Biochemist: The target is a DUF3365 domain-containing protein from a Gammaproteobacteria bacterium: MSLKRAAQLAGIAAILALSGTASAADDPRLLESRSITKFLGSRLQADLKEAISTGGPVAAINVCKDAAPHIAAELSRMSGAKVSRTSLRFRNPRNAPEAWQAVILEEFDARLKSAESTASLEHFEVAADSSARFMKAIPTGPVCLVCHGSDLAPEVRAVLDEHYPYDRARGYELGEIRGAFSINWPAPVED

The starting nanobody, numbered sequentially along its chain, is: QVQLQESGGGLVQAGGSLRLSCAASGSISSFNSAGWYRQAPGKEREFVATIKSDGKTFYADSVKGRFTISRDNAKNTVYLQMNSLKPEDTAVYYCAVSRQFLALLEEEYDYWGQGTQVTVSS

Structural biologist: All structures and binding effects here come from computation, not measurement.

Biochemist: The first step is S33->T + Q100->R. Binder S33 in CDR1 has no lasting target contact, and Q100 in CDR3 rests on target L31. Does this weaken or strengthen the predicted grip?

Structural biologist: It strengthens it, so both replacements enter the running best. T33 still makes no stable contact and R100 only grazes L31, so the contacts don't explain the gain.

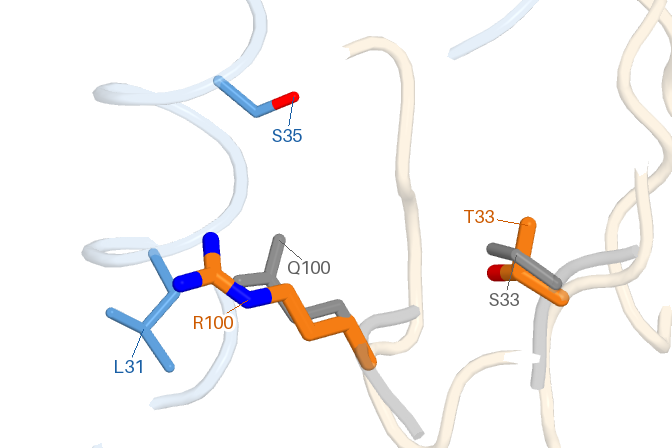
Binder Q100->R + S33->T near target L31 and S35, with old side chains gray, new ones orange and target residues blue. In every panel, a dashed line is a polar contact in that particular model; the description keeps to bonds found in a majority of the models.

Biochemist: Next is R100->K + L104->Y. In CDR3, R100 grazes target L31, while L104 lies against I36, F39 and M78 and hydrogen bonds to S35 through its backbone. How does this rank against the running best?

Structural biologist: The running best is predicted to bind far more strongly. K100 has no steady partner. Y104 hydrogen bonds to target E32 and touches I36, L75 and M78, but loses F39 and S35, while binder L102 leaves I36. The polar-tipped ring may unseat the loop, though the lysine could contribute.

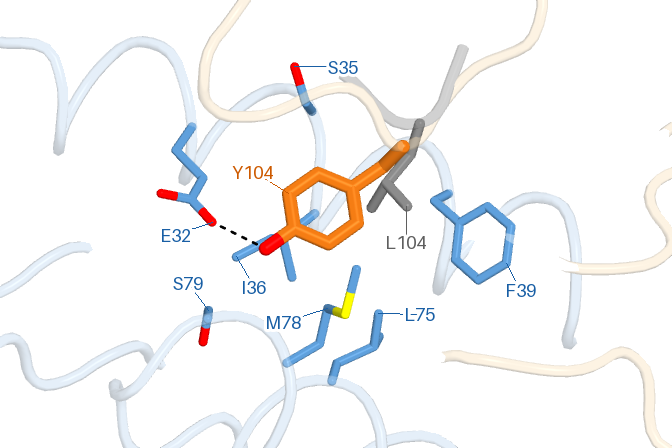
Binder L104->Y with target E32, S35, I36, F39, L75, M78 and S79.

Biochemist: Take F58->L + L104->N + L105->M. Besides L104's contacts, CDR2's F58 covers target F39, E74, L75 and M78, and L105 leans on K38 and F39. True or false: predicted binding is less tight?

Structural biologist: True, by a wide margin, and no reliable complex emerges. All three positions border target F39. A polar asparagine seems poorly suited to that greasy patch, but no replacement is isolated.

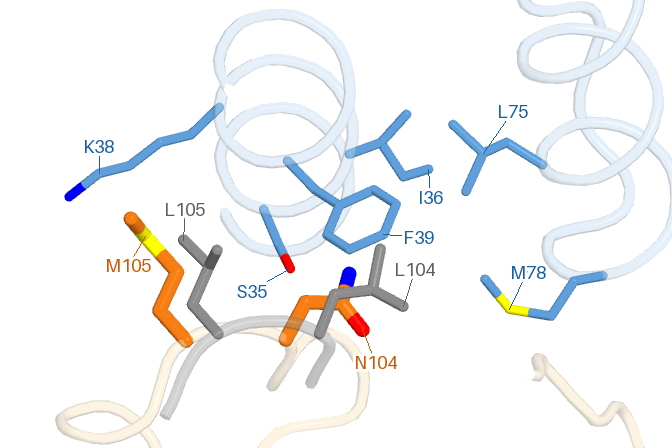
Binder L104->N + L105->M laid onto the earlier design's pose, with target S35, I36, K38, F39, L75 and M78.

Biochemist: What does R100->W + L104->W do to the modelled grip? It replaces the arginine skimming target L31 and the leucine against I36, F39 and M78.

Structural biologist: It weakens it greatly, leaving no trustworthy binding mode. Two bulky rings may be hard for one loop to accommodate, but I can't blame either alone.

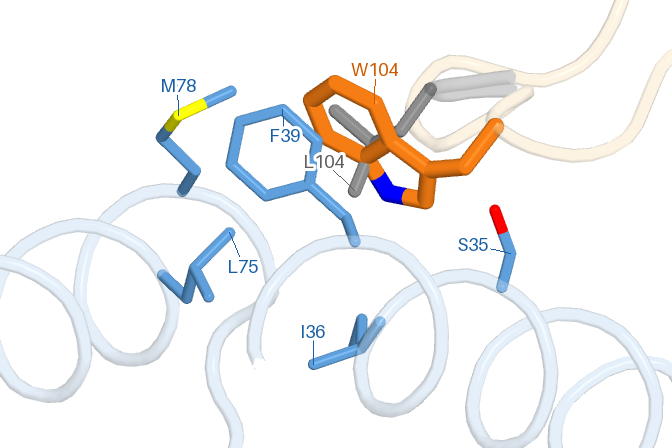
Binder L104->W with target S35, I36, F39, L75 and M78.

Biochemist: Rank K52->F + L104->W + L105->M against the running best. CDR2's K52 brushes target M78 and S79, and both leucines touch F39.

Structural biologist: The running best looks far stronger in the prediction. The variant finds no convincing placement, so there are no new contacts to interpret. Adding hydrophobic bulk is apparently not enough on this surface.

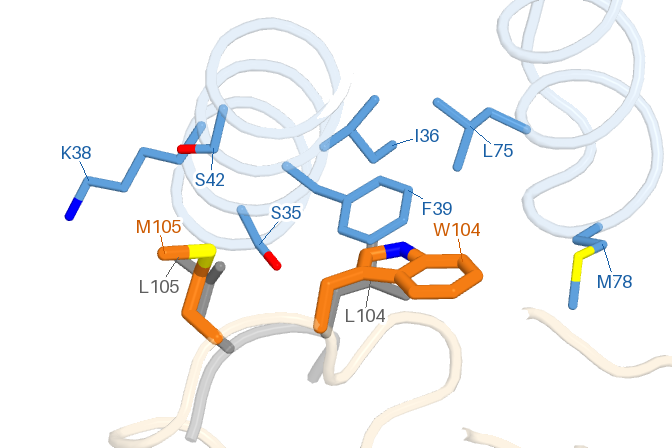
Binder L104->W + L105->M with target S35, I36, K38, F39, S42, L75 and M78.

Biochemist: In K56->R + L104->I, both old residues touch target M78, K56 from CDR2. True or false: the variant is expected to bind less tightly?

Structural biologist: True, it comes out weaker. R56 keeps M78 and adds a hydrogen bond to its backbone, but I104 retains only F39. Isoleucine branches closer to the backbone than leucine does, so the loss of I36, M78 and the S35 bond suggests that shape matters alongside hydrophobicity.

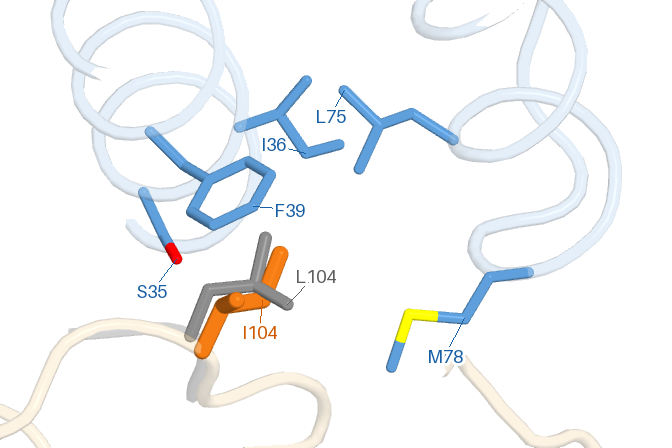
Binder L104->I with target S35, I36, F39, L75 and M78.

Biochemist: Then L104->D + L105->I, replacing the leucines that together cover target I36, K38, F39 and M78. Is the predicted hold weaker or stronger?

Structural biologist: Much weaker, with no dependable arrangement of the two chains. Burying aspartate among nonpolar side chains means stripping water from a charge, a plausible penalty, though I105 may add to it.

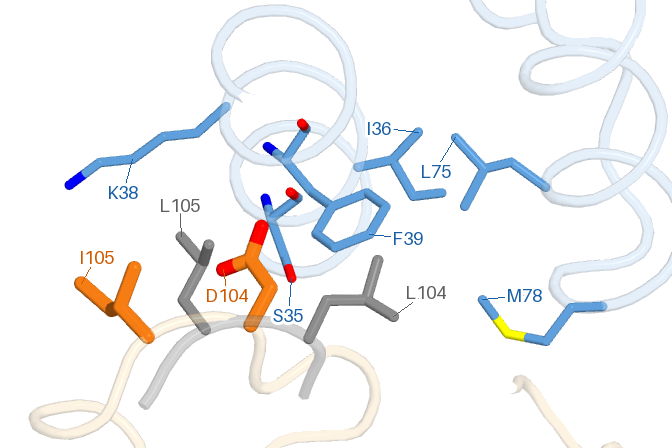
Binder L104->D + L105->I laid onto the earlier design's pose, with target S35, I36, K38, F39, L75 and M78.

Biochemist: F58->P + R100->T removes the ring over target F39, E74, L75 and M78, and the arginine near L31. Which design should bind more strongly?

Structural biologist: The running best, by a large predicted margin. The binder shifts, and P58 holds nothing. T100 settles on target L31 and the CDR3 backbone bonds to E32, but binder K56 and L104 lose M78, and framework D61 loses its salt bridge to target R43. Proline probably undermines the CDR2 side of the interface.

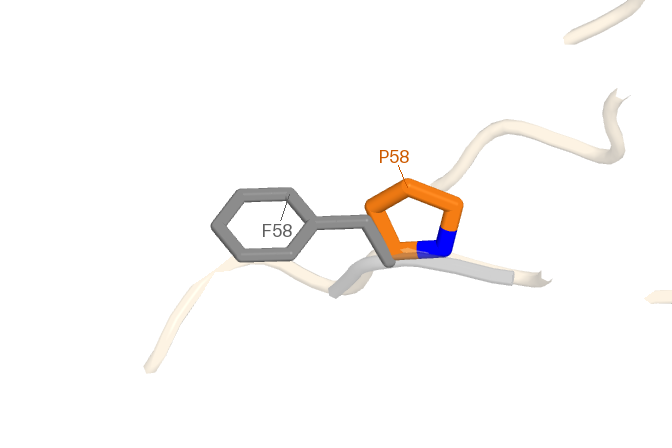
Binder F58->P, with the old binder laid onto the new pose and no target residue near enough to draw.

Biochemist: Consider F101->E + L104->W. CDR3's F101 touches target P28 and E32, and L104 sits on I36, F39 and M78. True or false: modelled binding loosens?

Structural biologist: False; it is roughly equal, and the running best stays. E101 hardly reaches E32, while W104 covers I36, F39, L75 and M78. Binder R100 gains a salt bridge to E32 and T57 a backbone bond to R77, but L102 loses E32. So tryptophan can fit at 104, and its earlier losses seem to depend on the accompanying replacements.

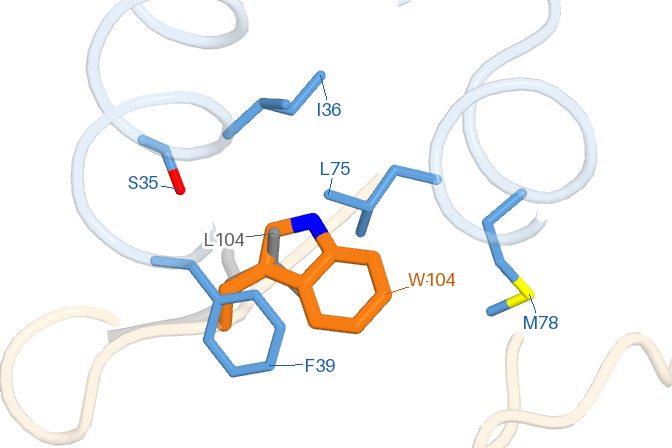
Binder L104->W with target S35, I36, F39, L75 and M78.

Biochemist: How does R100->Y + L102->V + A103->V affect the predicted grip? In CDR3, L102 contacts target E32, I36 and M78, while R100 and A103 just skim L31 and S35, respectively.

Structural biologist: It weakens it sharply, and no credible complex forms. Adjacent valines might constrain the loop and shorten its reach at 102, but that is inference, and the tyrosine could matter too.

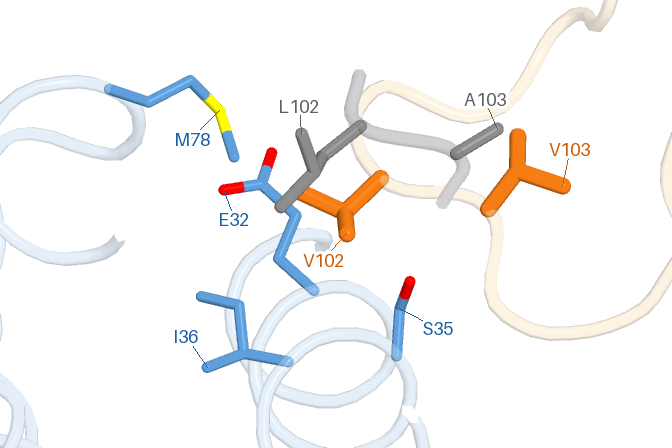
Binder L102->V + A103->V laid onto the earlier design's pose, with target E32, S35, I36 and M78.

Biochemist: Rank F58->L + Y59->E against the running best. F58 spans target F39, E74, L75 and M78; its CDR2 neighbour Y59 has no persistent contact.

Structural biologist: The variant appears stronger in the prediction and becomes the running best. L58 keeps F39, E74 and M78, and E59 lies just within reach of target R43, perhaps a favorable charge pairing. CDR3 readjusts: R100 gains a salt bridge to E32 and a hydrogen bond to L31's backbone, although L102 leaves E32 and I36, and L104 leaves M78. Neither replacement earns sole credit, but leucine is evidently acceptable at 58.

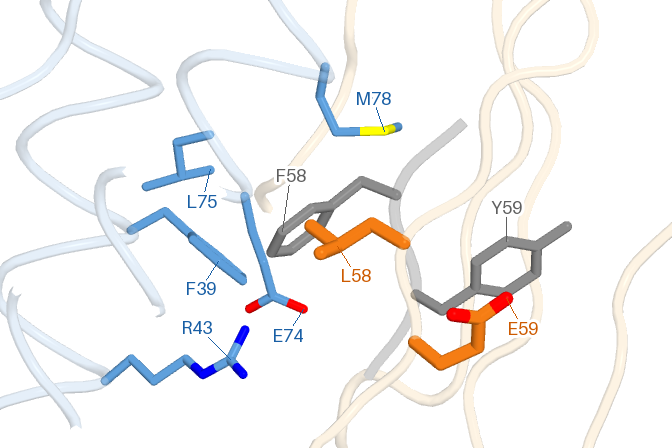
Binder F58->L + Y59->E with target F39, R43, E74, L75 and M78.

Biochemist: Now K52->E + R100->T + L102->Y. K52 bonds to target M78's backbone, R100 holds L31 and E32, and L102 rests on M78 and S79. True or false: predicted binding is weaker?

Structural biologist: True, far weaker, with no well-defined docking. Glutamate cannot donate lysine's hydrogen bond, and threonine cannot form arginine's salt bridge. Those losses may compound any crowding by the tyrosine.

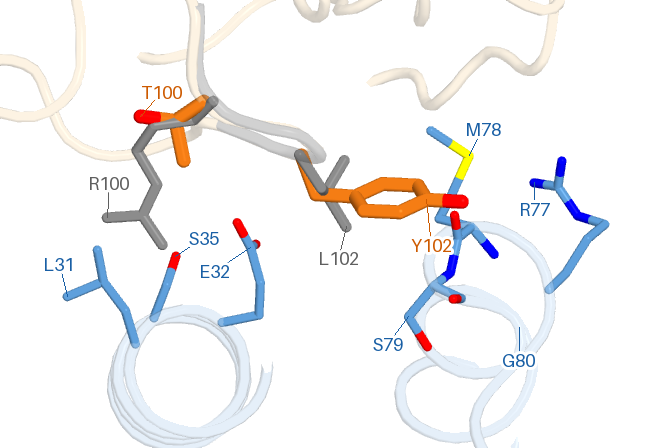
Binder L102->Y + R100->T laid onto the earlier design's pose, with target L31, E32, S35, R77, M78, S79 and G80.

Biochemist: In T57->I + F101->K, CDR2's T57 bonds through its backbone to target R77, and F101 touches E32 and S79. Does the computed grip weaken or strengthen?

Structural biologist: Neither; it is essentially unchanged, and the pair isn't kept. I57 preserves the bond, which needs no particular side chain. K101 only brushes E32, and R100 loses its salt bridge there. With either charge tolerated, 101 seems permissive.

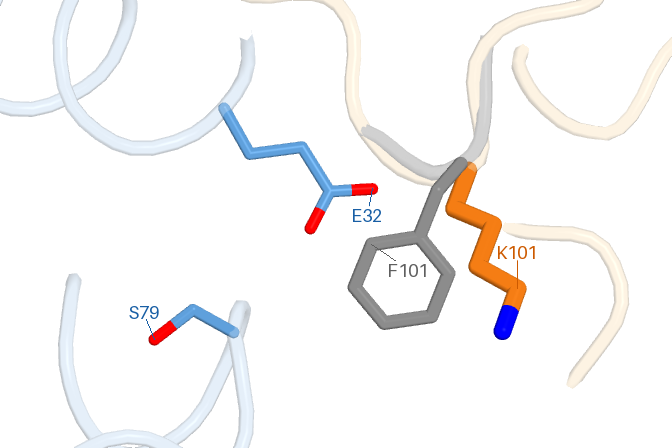
Binder F101->K with target E32 and S79.

Biochemist: L104->N + E108->N changes the leucine now on target I36, F39 and L75, and the CDR3 glutamate hydrogen bonded to S35. Which ranks higher, variant or running best?

Structural biologist: The running best is predicted to be much stronger, and the variant has no reliable placement. Asparagine at 108 could in principle still bond to serine, so I suspect the lost nonpolar packing at 104.

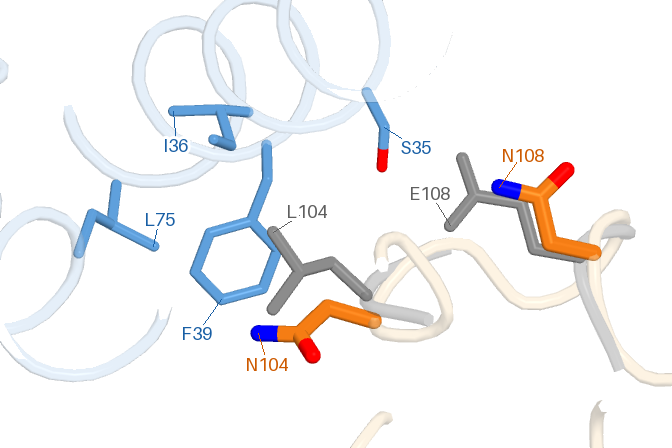
Binder L104->N + E108->N laid onto the earlier design's pose, with target S35, I36, F39 and L75.

Biochemist: For T50->S + L105->P, CDR2's T50 lightly touches target M78, and L105 lies on K38 and F39. True or false: the expected hold is looser?

Structural biologist: True, much looser. S50 keeps the faint contact. P105 touches S35 and K38 but gives up F39, and although binder L102 regains E32 and I36, that seems not to compensate. Uncovering F39, or proline's backbone constraint, is the likely cost.

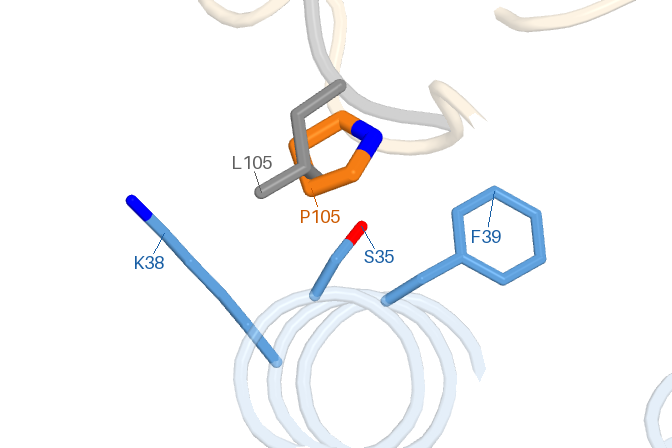
Binder L105->P with target S35, K38 and F39.

Biochemist: In CDR3 comes F101->P + E106->P + E108->D. F101 touches target E32 and S79, E106 has no regular partner, and E108 bonds to S35. Is the predicted grip weaker or stronger?

Structural biologist: Stronger, and all three carry forward. P101 rests on E32, P106 stays out of contact, and D108 keeps the S35 bond, while binder R100 gains its own bond to S35. The prolines may steady the loop without displacing its leucines, though their effect isn't separated from the aspartate's.

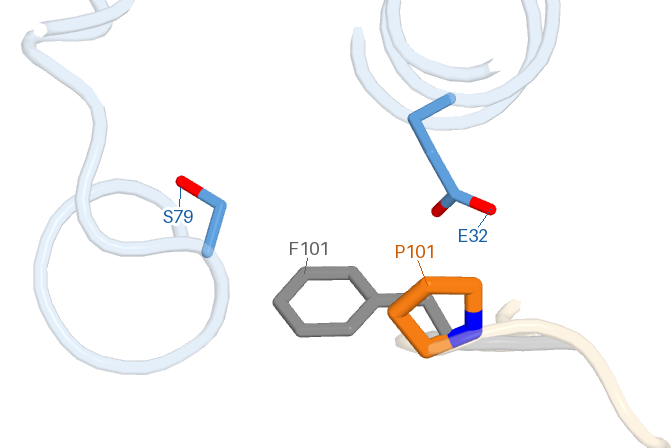
Binder F101->P with target E32 and S79.

Biochemist: Which design is best overall?

Structural biologist: That one, predicted to bind far better than the start, with a confidently modelled interface. It carries S33->T + F58->L + Y59->E + Q100->R + F101->P + E106->P + E108->D, and reads: QVQLQESGGGLVQAGGSLRLSCAASGSISSFNTAGWYRQAPGKEREFVATIKSDGKTLEADSVKGRFTISRDNAKNTVYLQMNSLKPEDTAVYYCAVSRRPLALLPEDYDYWGQGTQVTVSS

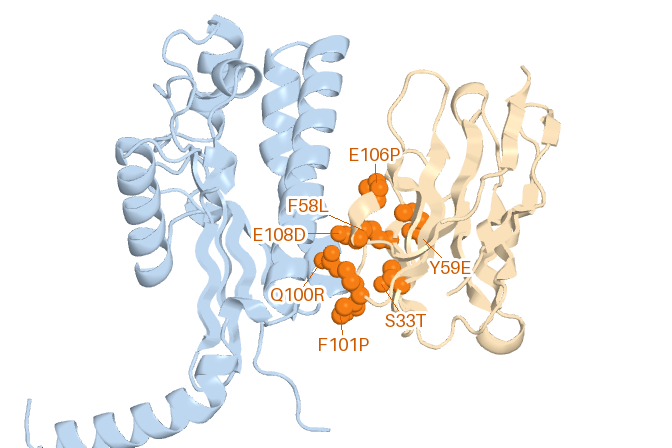
The whole final complex, with the target pale blue, the binder pale orange and side chains differing from the start as orange spheres.

Biochemist: So what does this target want from a binder?

Structural biologist: The predictions favor nonpolar cover for the helical patch around target I36, F39, L75 and M78. Binder L58, L104 and L105 surround F39 with framework F47, while L102 covers M78 and S79. Position 58 accepts phenylalanine or leucine. Leucine is safest at 104, where tryptophan works only in one combination.

Around that core, they favor complementary charges and hydrogen bonds: binder R100 with target E32, E107 with K38, D61 with R43, K64 with E74, and D108 with S35. CDR2's K52, K56 and T57 add bonds involving the backbone around target R77 and M78.

Binder 57 and 101 look adaptable, and prolines suit 101 and 106. The predictions argue against proline at 58 or 105, against asparagine, aspartate, tyrosine or isoleucine at 104, and against changing several core contacts at once, though each warning rests on combined replacements.